# Reading a nanobody interface with acyl carrier protein

How do you grip a surface crowded with negative charge? Carboxylates are comfortable in water, and a binder that covers them must make up for the water it displaces while also fitting the greasy side chains between them. That is the problem at this site on acyl carrier protein from Gammaproteobacteria.

The target sequence: MKEREEILTAIKEIMVEMFEMDEQAITLEARLYEDLDFDSIDAVDMIVRLKEMTGKAIKAEDFKTARTIGDVVEAVYKMLNG

The starting binder, a nanobody: QVQLQESGGGLVQPGGSLRLSCAASGFFFKRHQMHWVRQAPEKGLEWVSTIRRRGAFTYYKDSVKGRFTVSRDNAKNTLYLQMNSLKPEDAAQYYCARFGKWMGNPDAFIYRGQGTQVTVSS

Backbone model:
């Protein structure tokens, strides 16, 4: 079981290291497209990494309503704990 | 507004080289990963290469690995594709591209320029 704090840390690492995003811009309140320019290819790559990290059958549909980093963290948290 | 302008295409013999350029304006170039895509006659768009925001990570279609090198100059808002050992199957209209923002669906929205033609013939 992973806590929300650990999930956020893992997501930040992916976004900084793999997507080469600016670390200080990655907050729970950050909006994926307005604040981070998170694009469709980032989404595909994130899903692959989250599958590897969690061992879960994660699909794009699981994040359909996500608009912020916090939304992504919650979606992953529910998958791991629900 | 997003503007992308490709250049550097031309006619080369098999085994030849070309260097494509893409001038970008109207958006924060350094905040976006960039792509090269191509389209041969009677075919859909085909992904060729991707480069991340700082240029440390690059990705290639298997058939061009080792022959093509993508790079970027964020100070000049310019994307490059060095194409070596060109083959007839590489002949296509080449576009630099920026994908649209994630909107919760699997279909990608794409911004691209007019393209530049690469022709490979003896």
């Amino acid at each position: 079981m992973k806590e929300r704090e650990e999930i956020l840390t893992a997501i930040k690492e992916i976004m900084v290291e793999m997507f080469e995003m600016d670390e200080q811009a990655i907050t729970l309140e950050a909006r994926l497209y307005e604040d981070l320019d998170f694009d469709s290819i980032d989404a595909v790559d994130m899903i692959v990494r989250l599958k590897e990290m969690t061992g879960k059958a994660i699909k794009a549909e699981d994040f359909k309503t996500a608009r912020t980093i916090g939304d992504v963290v919650e979606a992953v948290y529910k998958m791991l704990n629900g | 507004q997003v503007q992308l302008q490709e250049s550097g295409g031309g006619l080369v013999q098999p085994g030849g080289s070309l260097r494509l350029s893409c001038a970008a304006s109207g958006f924060f170039f350094k905040r976006h990963q960039m792509h090269w895509v191509r389209q041969a006659p009677e075919k859909g768009l085909e992904w060729v290469s991707t480069i991340r925001r700082r240029g440390a990570f690059t990705y290639y279609k298997d058939s061009v690995k080792g022959r093509f090198t993508v790079s970027r100059d964020n100070a000049k808002n310019t994307l490059y594709l060095q194409m070596n050992s060109l083959k007839p199957e590489d002949a296509a209209q080449y576009y630099c591209a920026r994908f649209g923002k994630w909107m919760g669906n699997p279909d990608a929205f794409i911004y691209r320029g007019q393209g530049t033609q690469v022709t490979v013939s003896s």

Residues are numbered sequentially along each chain, not by an antibody scheme. Structures and outcomes alike are computed rather than measured, with each effect drawn from a comparison of predicted interfaces. Every trial makes one mutation in the parent, the best design so far.

## Trial 1: R31->N

Problem: R31, in the binder's CDR1, forms a salt bridge with target D37 and a hydrogen bond to the backbone of target D35. Does R31->N do anything to binding at all?

Solution: Yes, it weakens predicted binding, and no reliable pose emerges. Asparagine is neutral and probably too short to span this acidic stretch.

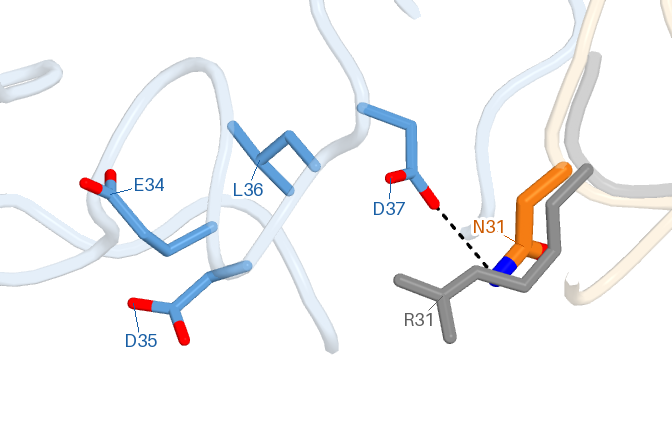
R31->N, with the old side chain gray, the new one orange, and target E34, D35, L36 and D37 blue. Here and below, any dashes link polar atoms that lie close in one sampled model; only those that persist from model to model count as bonds in the text.

## Trial 2: R53->M

Problem: R53 in CDR2 pairs with target D42, hydrogen-bonds to the target backbone at F19 and D37, and lies against E20 and M21. Its own backbone bonds to E20. Does R53->M gain or lose affinity?

Solution: It loses predicted affinity, and the binder's placement becomes uncertain. Methionine keeps much of the length, which suggests that arginine's charged, hydrogen-bonding tip is what matters.

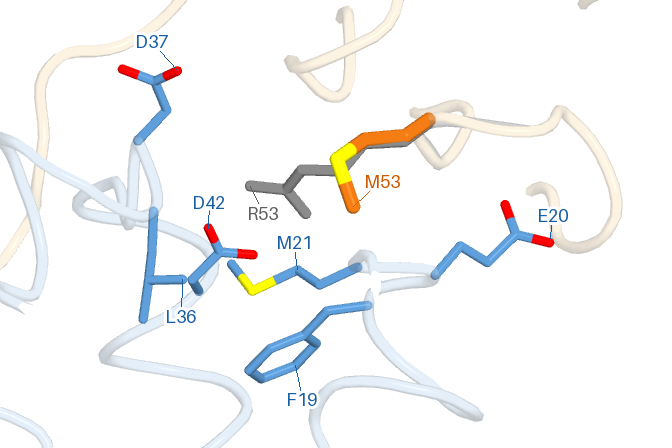
R53->M laid onto the parent's pose, near target F19, E20, M21, D37 and D42.

## Trial 3: A108->H

Problem: A108 in CDR3 only grazes target S40. Should A108->H be avoided?

Solution: Not necessarily; it is predicted to be neutral. Histidine finds no lasting partner, although binder W102 gains contact with target S40. With no clear gain, the parent stays.

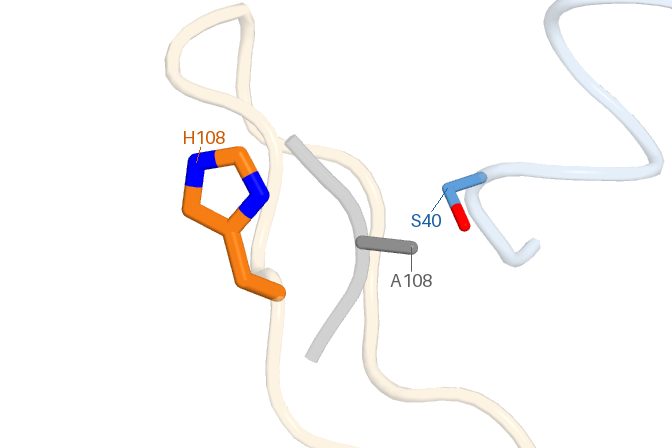
A108->H beside target S40.

## Trial 4: R53->L

Problem: Leucine offers a branched hydrocarbon where binder R53 meets target D42 and the backbone of F19 and D37. Is binding enhanced by R53->L?

Solution: No, predicted binding is diminished, with no dependable pose. Leucine likely leaves the target's carboxylate and backbone oxygens without a partner.

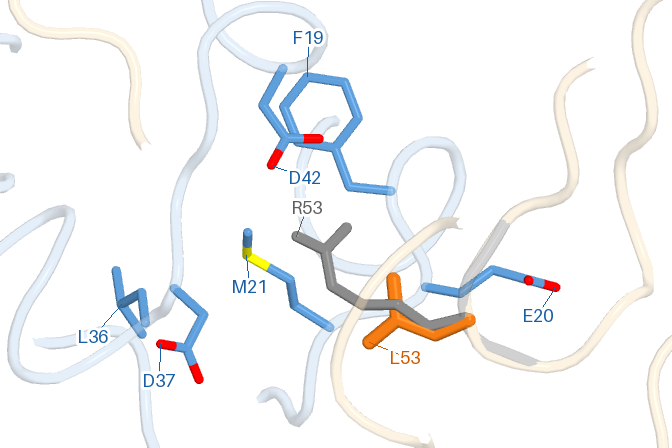
R53->L laid onto the parent's pose, near target F19, E20, M21, D37 and D42.

## Trial 5: R54->N

Problem: R54 in CDR2 rests against target E20 and hydrogen-bonds to it through its own backbone. After R54->N, does binding go down?

Solution: Yes, predicted binding goes down, and the arrangement of the complex is unclear. Asparagine could offer the same backbone bond, so the loss may reflect arginine's packing or its charge near E20.

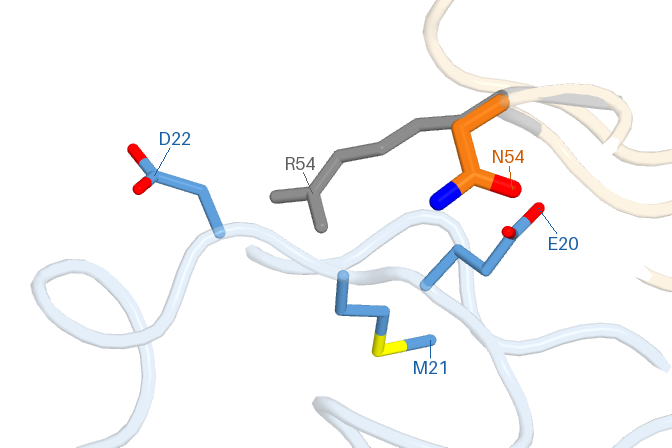
R54->N laid onto the parent's pose, near target E20, M21 and D22.

## Trial 6: F99->W

Problem: F99 in CDR3 makes hydrophobic contact with I41, on a target helix. In what direction, if any, would F99->W move binding?

Solution: Downward, by prediction. There is no trustworthy pose to inspect, but the larger ring may not fit against the helix.

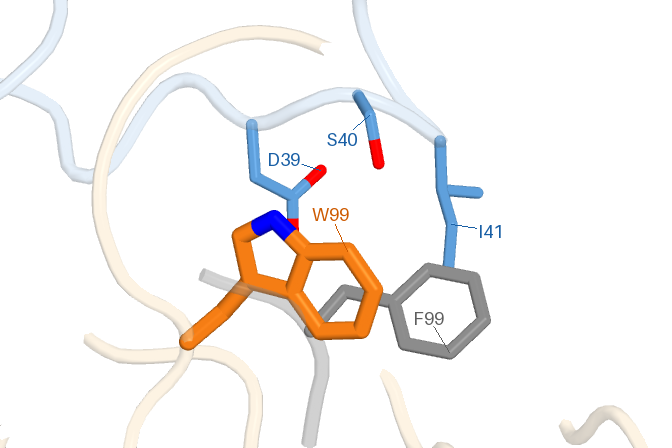
F99->W beside target D39, S40 and I41.

## Trial 7: R52->K

Problem: R52 in CDR2 forms a salt bridge with target D45, touches F19 and E20, and hydrogen-bonds to the backbone of M18. Does R52->K affect binding at all?

Solution: Yes, it strengthens predicted binding, and this variant becomes the parent. Lysine keeps the D45 bridge and E20 contact but releases M18 and F19, while the backbone of binder F57 gains a hydrogen bond to target E20. A slimmer cation may let the loop settle more comfortably.

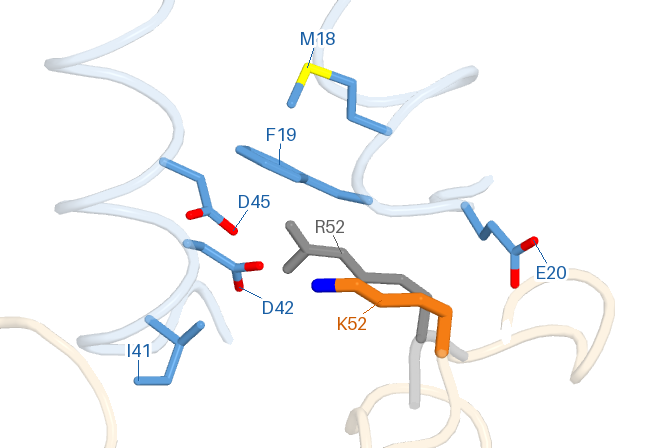
R52->K among target M18, F19, E20 and D45.

## Trial 8: F57->H

Problem: F57 in CDR2 now both leans on target E20 and bonds to it through its backbone. Does F57->H gain or lose affinity?

Solution: It gains a great deal of predicted affinity and is carried forward. Histidine keeps those interactions, adds a side-chain hydrogen bond to E20 and touches target E17. A polar ring probably suits these carboxylates better than a plain phenyl ring.

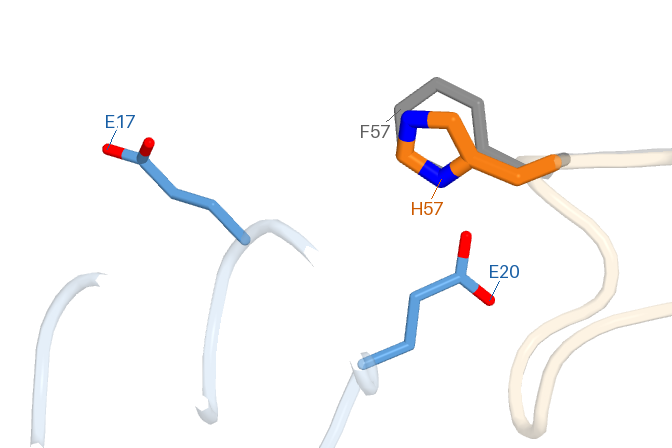
F57->H beside target E17 and E20.

## Trial 9: R53->G

Problem: Glycine removes the side chain that links binder R53 to target D42, F19 and D37. Should R53->G be avoided?

Solution: Yes, predicted binding drops sharply, and the binder cannot be placed reliably. Beyond erasing those polar links, glycine may loosen the loop.

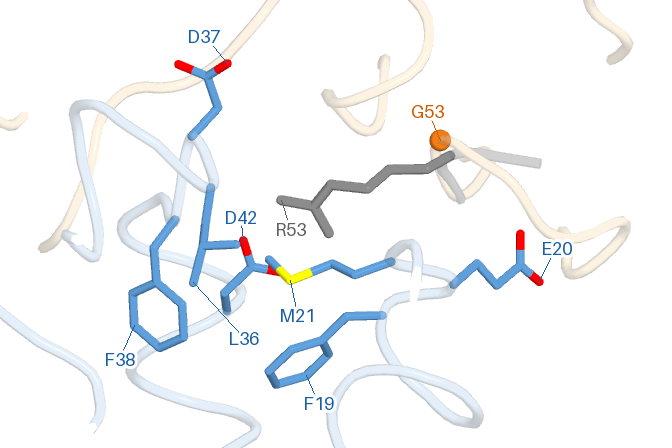
R53->G laid onto the parent's pose, near target F19, E20, D37, F38 and D42.

## Trial 10: W102->Y

Problem: W102 in CDR3 nestles against target L32, F38, D39 and A43, with a backbone-to-backbone hydrogen bond to F38. Is binding enhanced by W102->Y?

Solution: No, predicted binding is essentially unaltered, so the parent keeps tryptophan. Tyrosine touches target S40 and A43 and lacks the backbone bond. This patch seems to accept either aromatic ring, though the contacts do not explain why the losses cost so little.

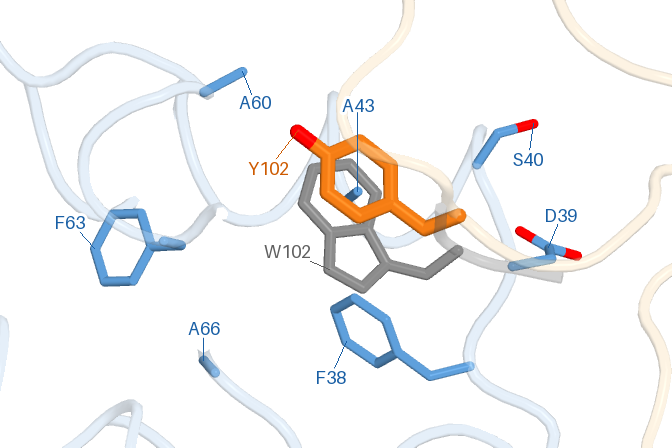
W102->Y among target F38, D39, S40, A43 and F63.

## Trial 11: F99->A

Problem: Alanine cuts binder F99, which sits against target I41, down to a methyl group. After F99->A, does binding go down?

Solution: No, predicted binding goes up instead, and the mutation joins the parent. A99 touches target D39 and I41, and binder H35 and A108 also close on I41, although binder W102 loses its backbone bond to target F38. Removing bulk plausibly lets I41 sit deeper, consistent with the result for tryptophan here.

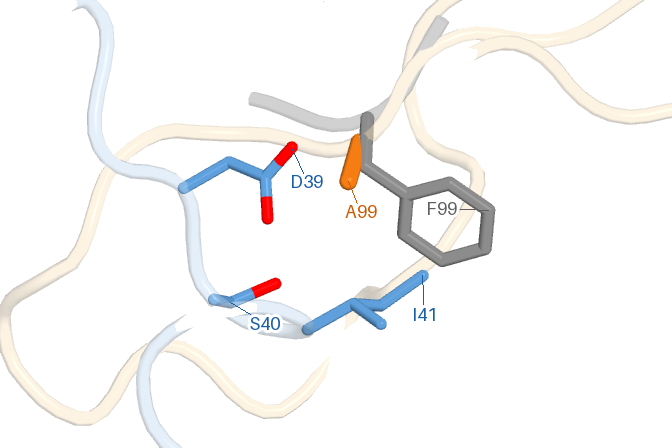
F99->A beside target D39, S40 and I41.

## Trial 12: R53->T

Problem: Threonine puts a hydroxyl in place of the charged group that binder R53 extends to target D42, F19 and D37. Which way, if any, would R53->T move binding?

Solution: Steeply downward in the prediction, leaving no convincing pose. Threonine can donate a hydrogen bond, but it lacks the charge and probably the reach.

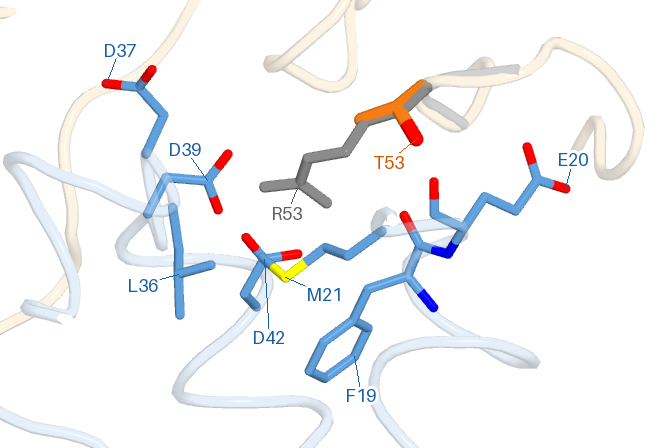
R53->T laid onto the parent's pose, near target F19, E20, D37, D39 and D42.

## Trial 13: G55->K

Problem: G55 belongs to a run of CDR2 residues whose backbones hydrogen-bond to target E20. Does G55->K, which adds a positive charge there, do anything to binding?

Solution: Yes, it greatly weakens predicted binding, and the pose becomes uncertain. The turn around E20 may need glycine's small size or unusual backbone angles more than it needs another charge.

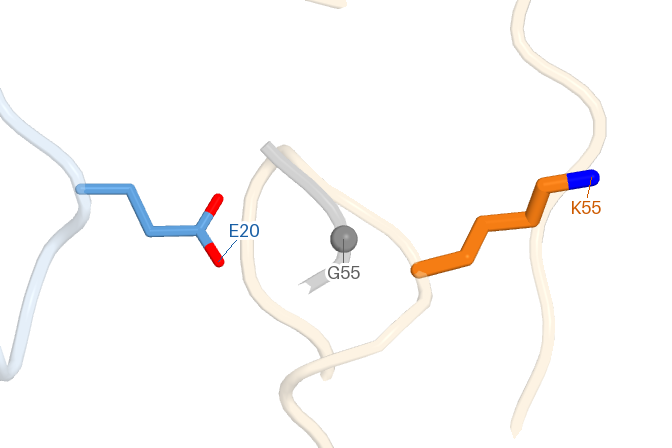
G55->K beside target E20.

## Trial 14: K101->M

Problem: K101 in CDR3 lies against target Y33. Does K101->M gain or lose affinity?

Solution: Neither; predicted affinity is about the same, and lysine stays. Methionine also rests on Y33, suggesting that this contact uses the length of the chain rather than its charge.

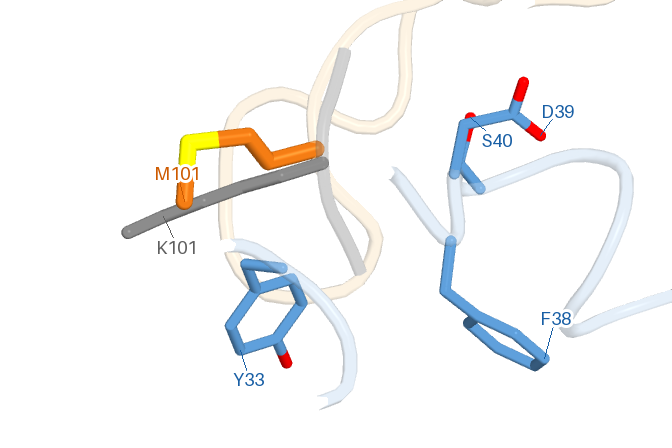
K101->M near target Y33, F38, D39 and S40.

## Trial 15: G100->A

Problem: G100 in CDR3 shares a backbone-to-backbone hydrogen bond with target S40. Should G100->A be avoided?

Solution: Yes, predicted binding drops. The S40 bond survives and binder R54 gains a hydrogen bond to the backbone of target M21, but binder A108 loses target I41. The added methyl may nudge CDR3 out of its close fit.

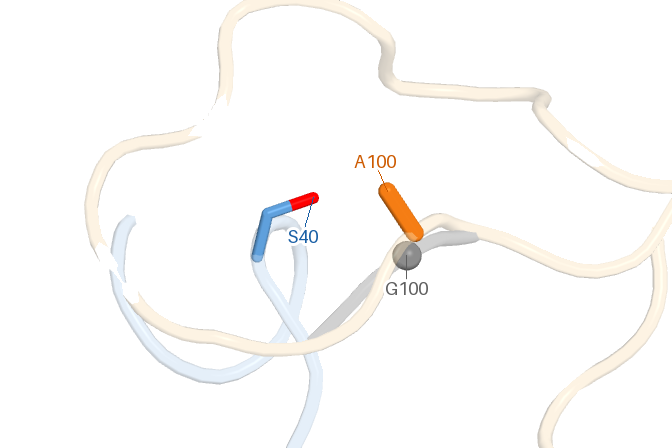
G100->A beside target S40.

## Trial 16: R53->S

Problem: Serine is a small, polar substitute for binder R53, the partner of target D42 and the nearby loop backbone. Is binding enhanced by R53->S?

Solution: No, predicted binding is greatly diminished, without a credible pose. As with threonine, a short, neutral side chain apparently cannot rebuild arginine's network.

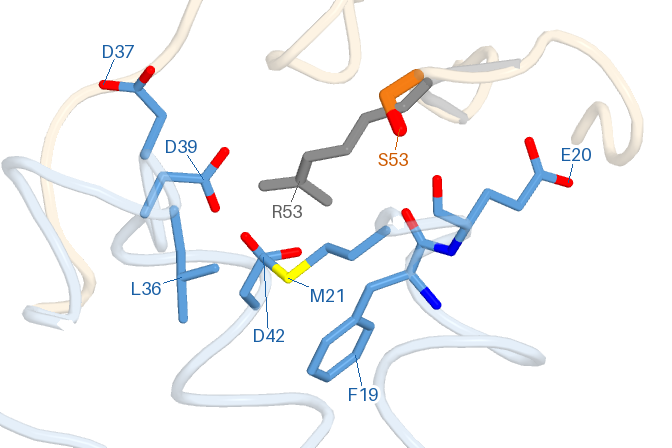
R53->S laid onto the parent's pose, near target F19, E20, D37, D39 and D42.

## Trial 17: D107->E

Problem: D107 in CDR3 has no persistent contact with the target. After D107->E, does binding go down?

Solution: No, predicted binding stays level, and the parent is unchanged. Glutamate likewise finds no partner, and binder A108 slips away from target I41. Keeping the same charge outside the interface probably changes little.

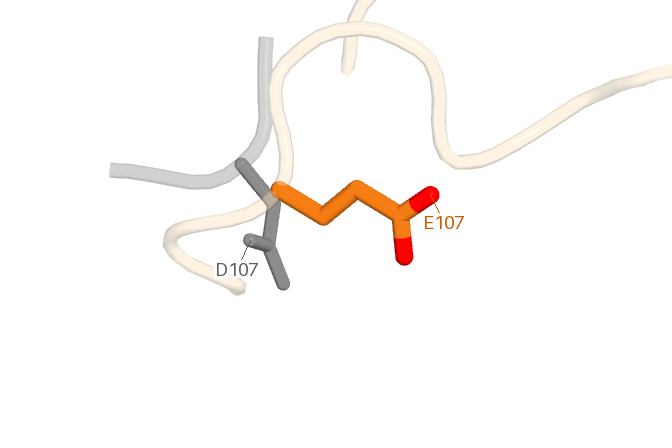
D107->E, with no target residue close enough to draw.

## Trial 18: R31->Y

Problem: In the current parent, binder R31 lies against target D37, forms a salt bridge with it, and hydrogen-bonds to the backbone of E34 and D35. In what direction, if any, would R31->Y move binding?

Solution: Far downward, by prediction. Tyrosine merely brushes D37, and binder A99 and A108 both lose target I41. As with asparagine, the missing charge is a likely cause, and the disturbance appears to spread to CDR3.

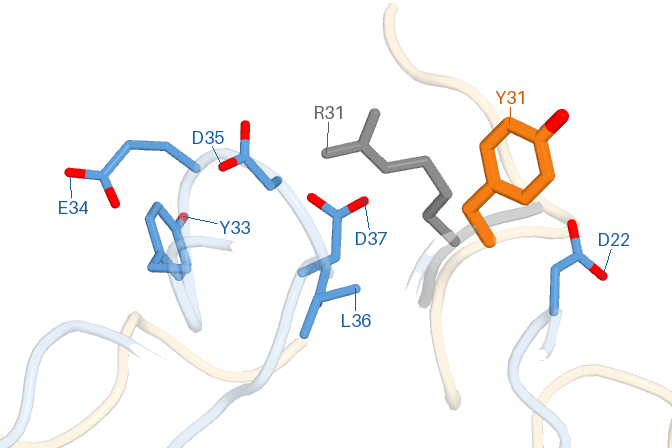
R31->Y near target Y33, E34, D35, L36 and D37.

## The resulting design

The best design overall combines R52->K, F57->H and F99->A. It is predicted to bind far better than the start, and its interface is modelled with confidence.

Its sequence: QVQLQESGGGLVQPGGSLRLSCAASGFFFKRHQMHWVRQAPEKGLEWVSTIKRRGAHTYYKDSVKGRFTVSRDNAKNTLYLQMNSLKPEDAAQYYCARAGKWMGNPDAFIYRGQGTQVTVSS

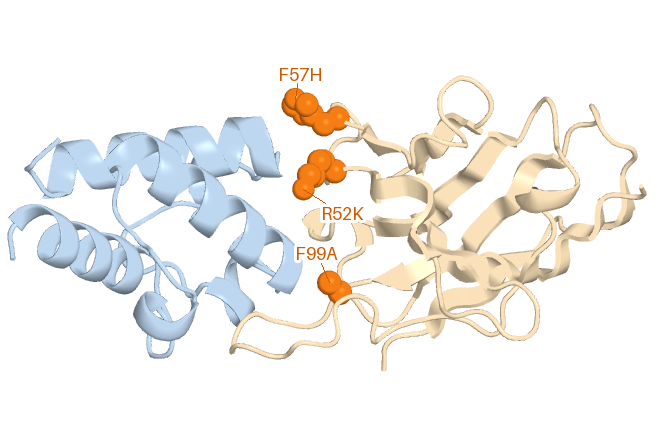
The whole final complex, with the target pale blue, the binder pale orange, and the side chains changed by R52->K, F57->H and F99->A as orange spheres.

## What this target wants from a binder

The predictions favor long, positive side chains placed against particular carboxylates: binder R31 at target D37, R53 at target D42, and K52, in preference to arginine, at target D45. Every neutral replacement tried at binder positions 31, 53 and 54 lowers predicted binding.

Around target E20, they favor hydrogen-bond donors, supplied by the binder's backbone from R53 to H57 and by the H57 ring. Position 55 fares much better as glycine than as lysine, so positive charge alone is not enough.

Near target S40 and I41, they favor small binder residues, A99 and G100. Binder position 101 accepts lysine or methionine against target Y33, and position 102 accepts tryptophan or tyrosine near target A43, while the mutations at 107 and 108 make little difference. The changes to avoid, by these predictions, are removing the anchoring arginines, crowding the CDR2 turn and adding bulk at binder positions 99 and 100.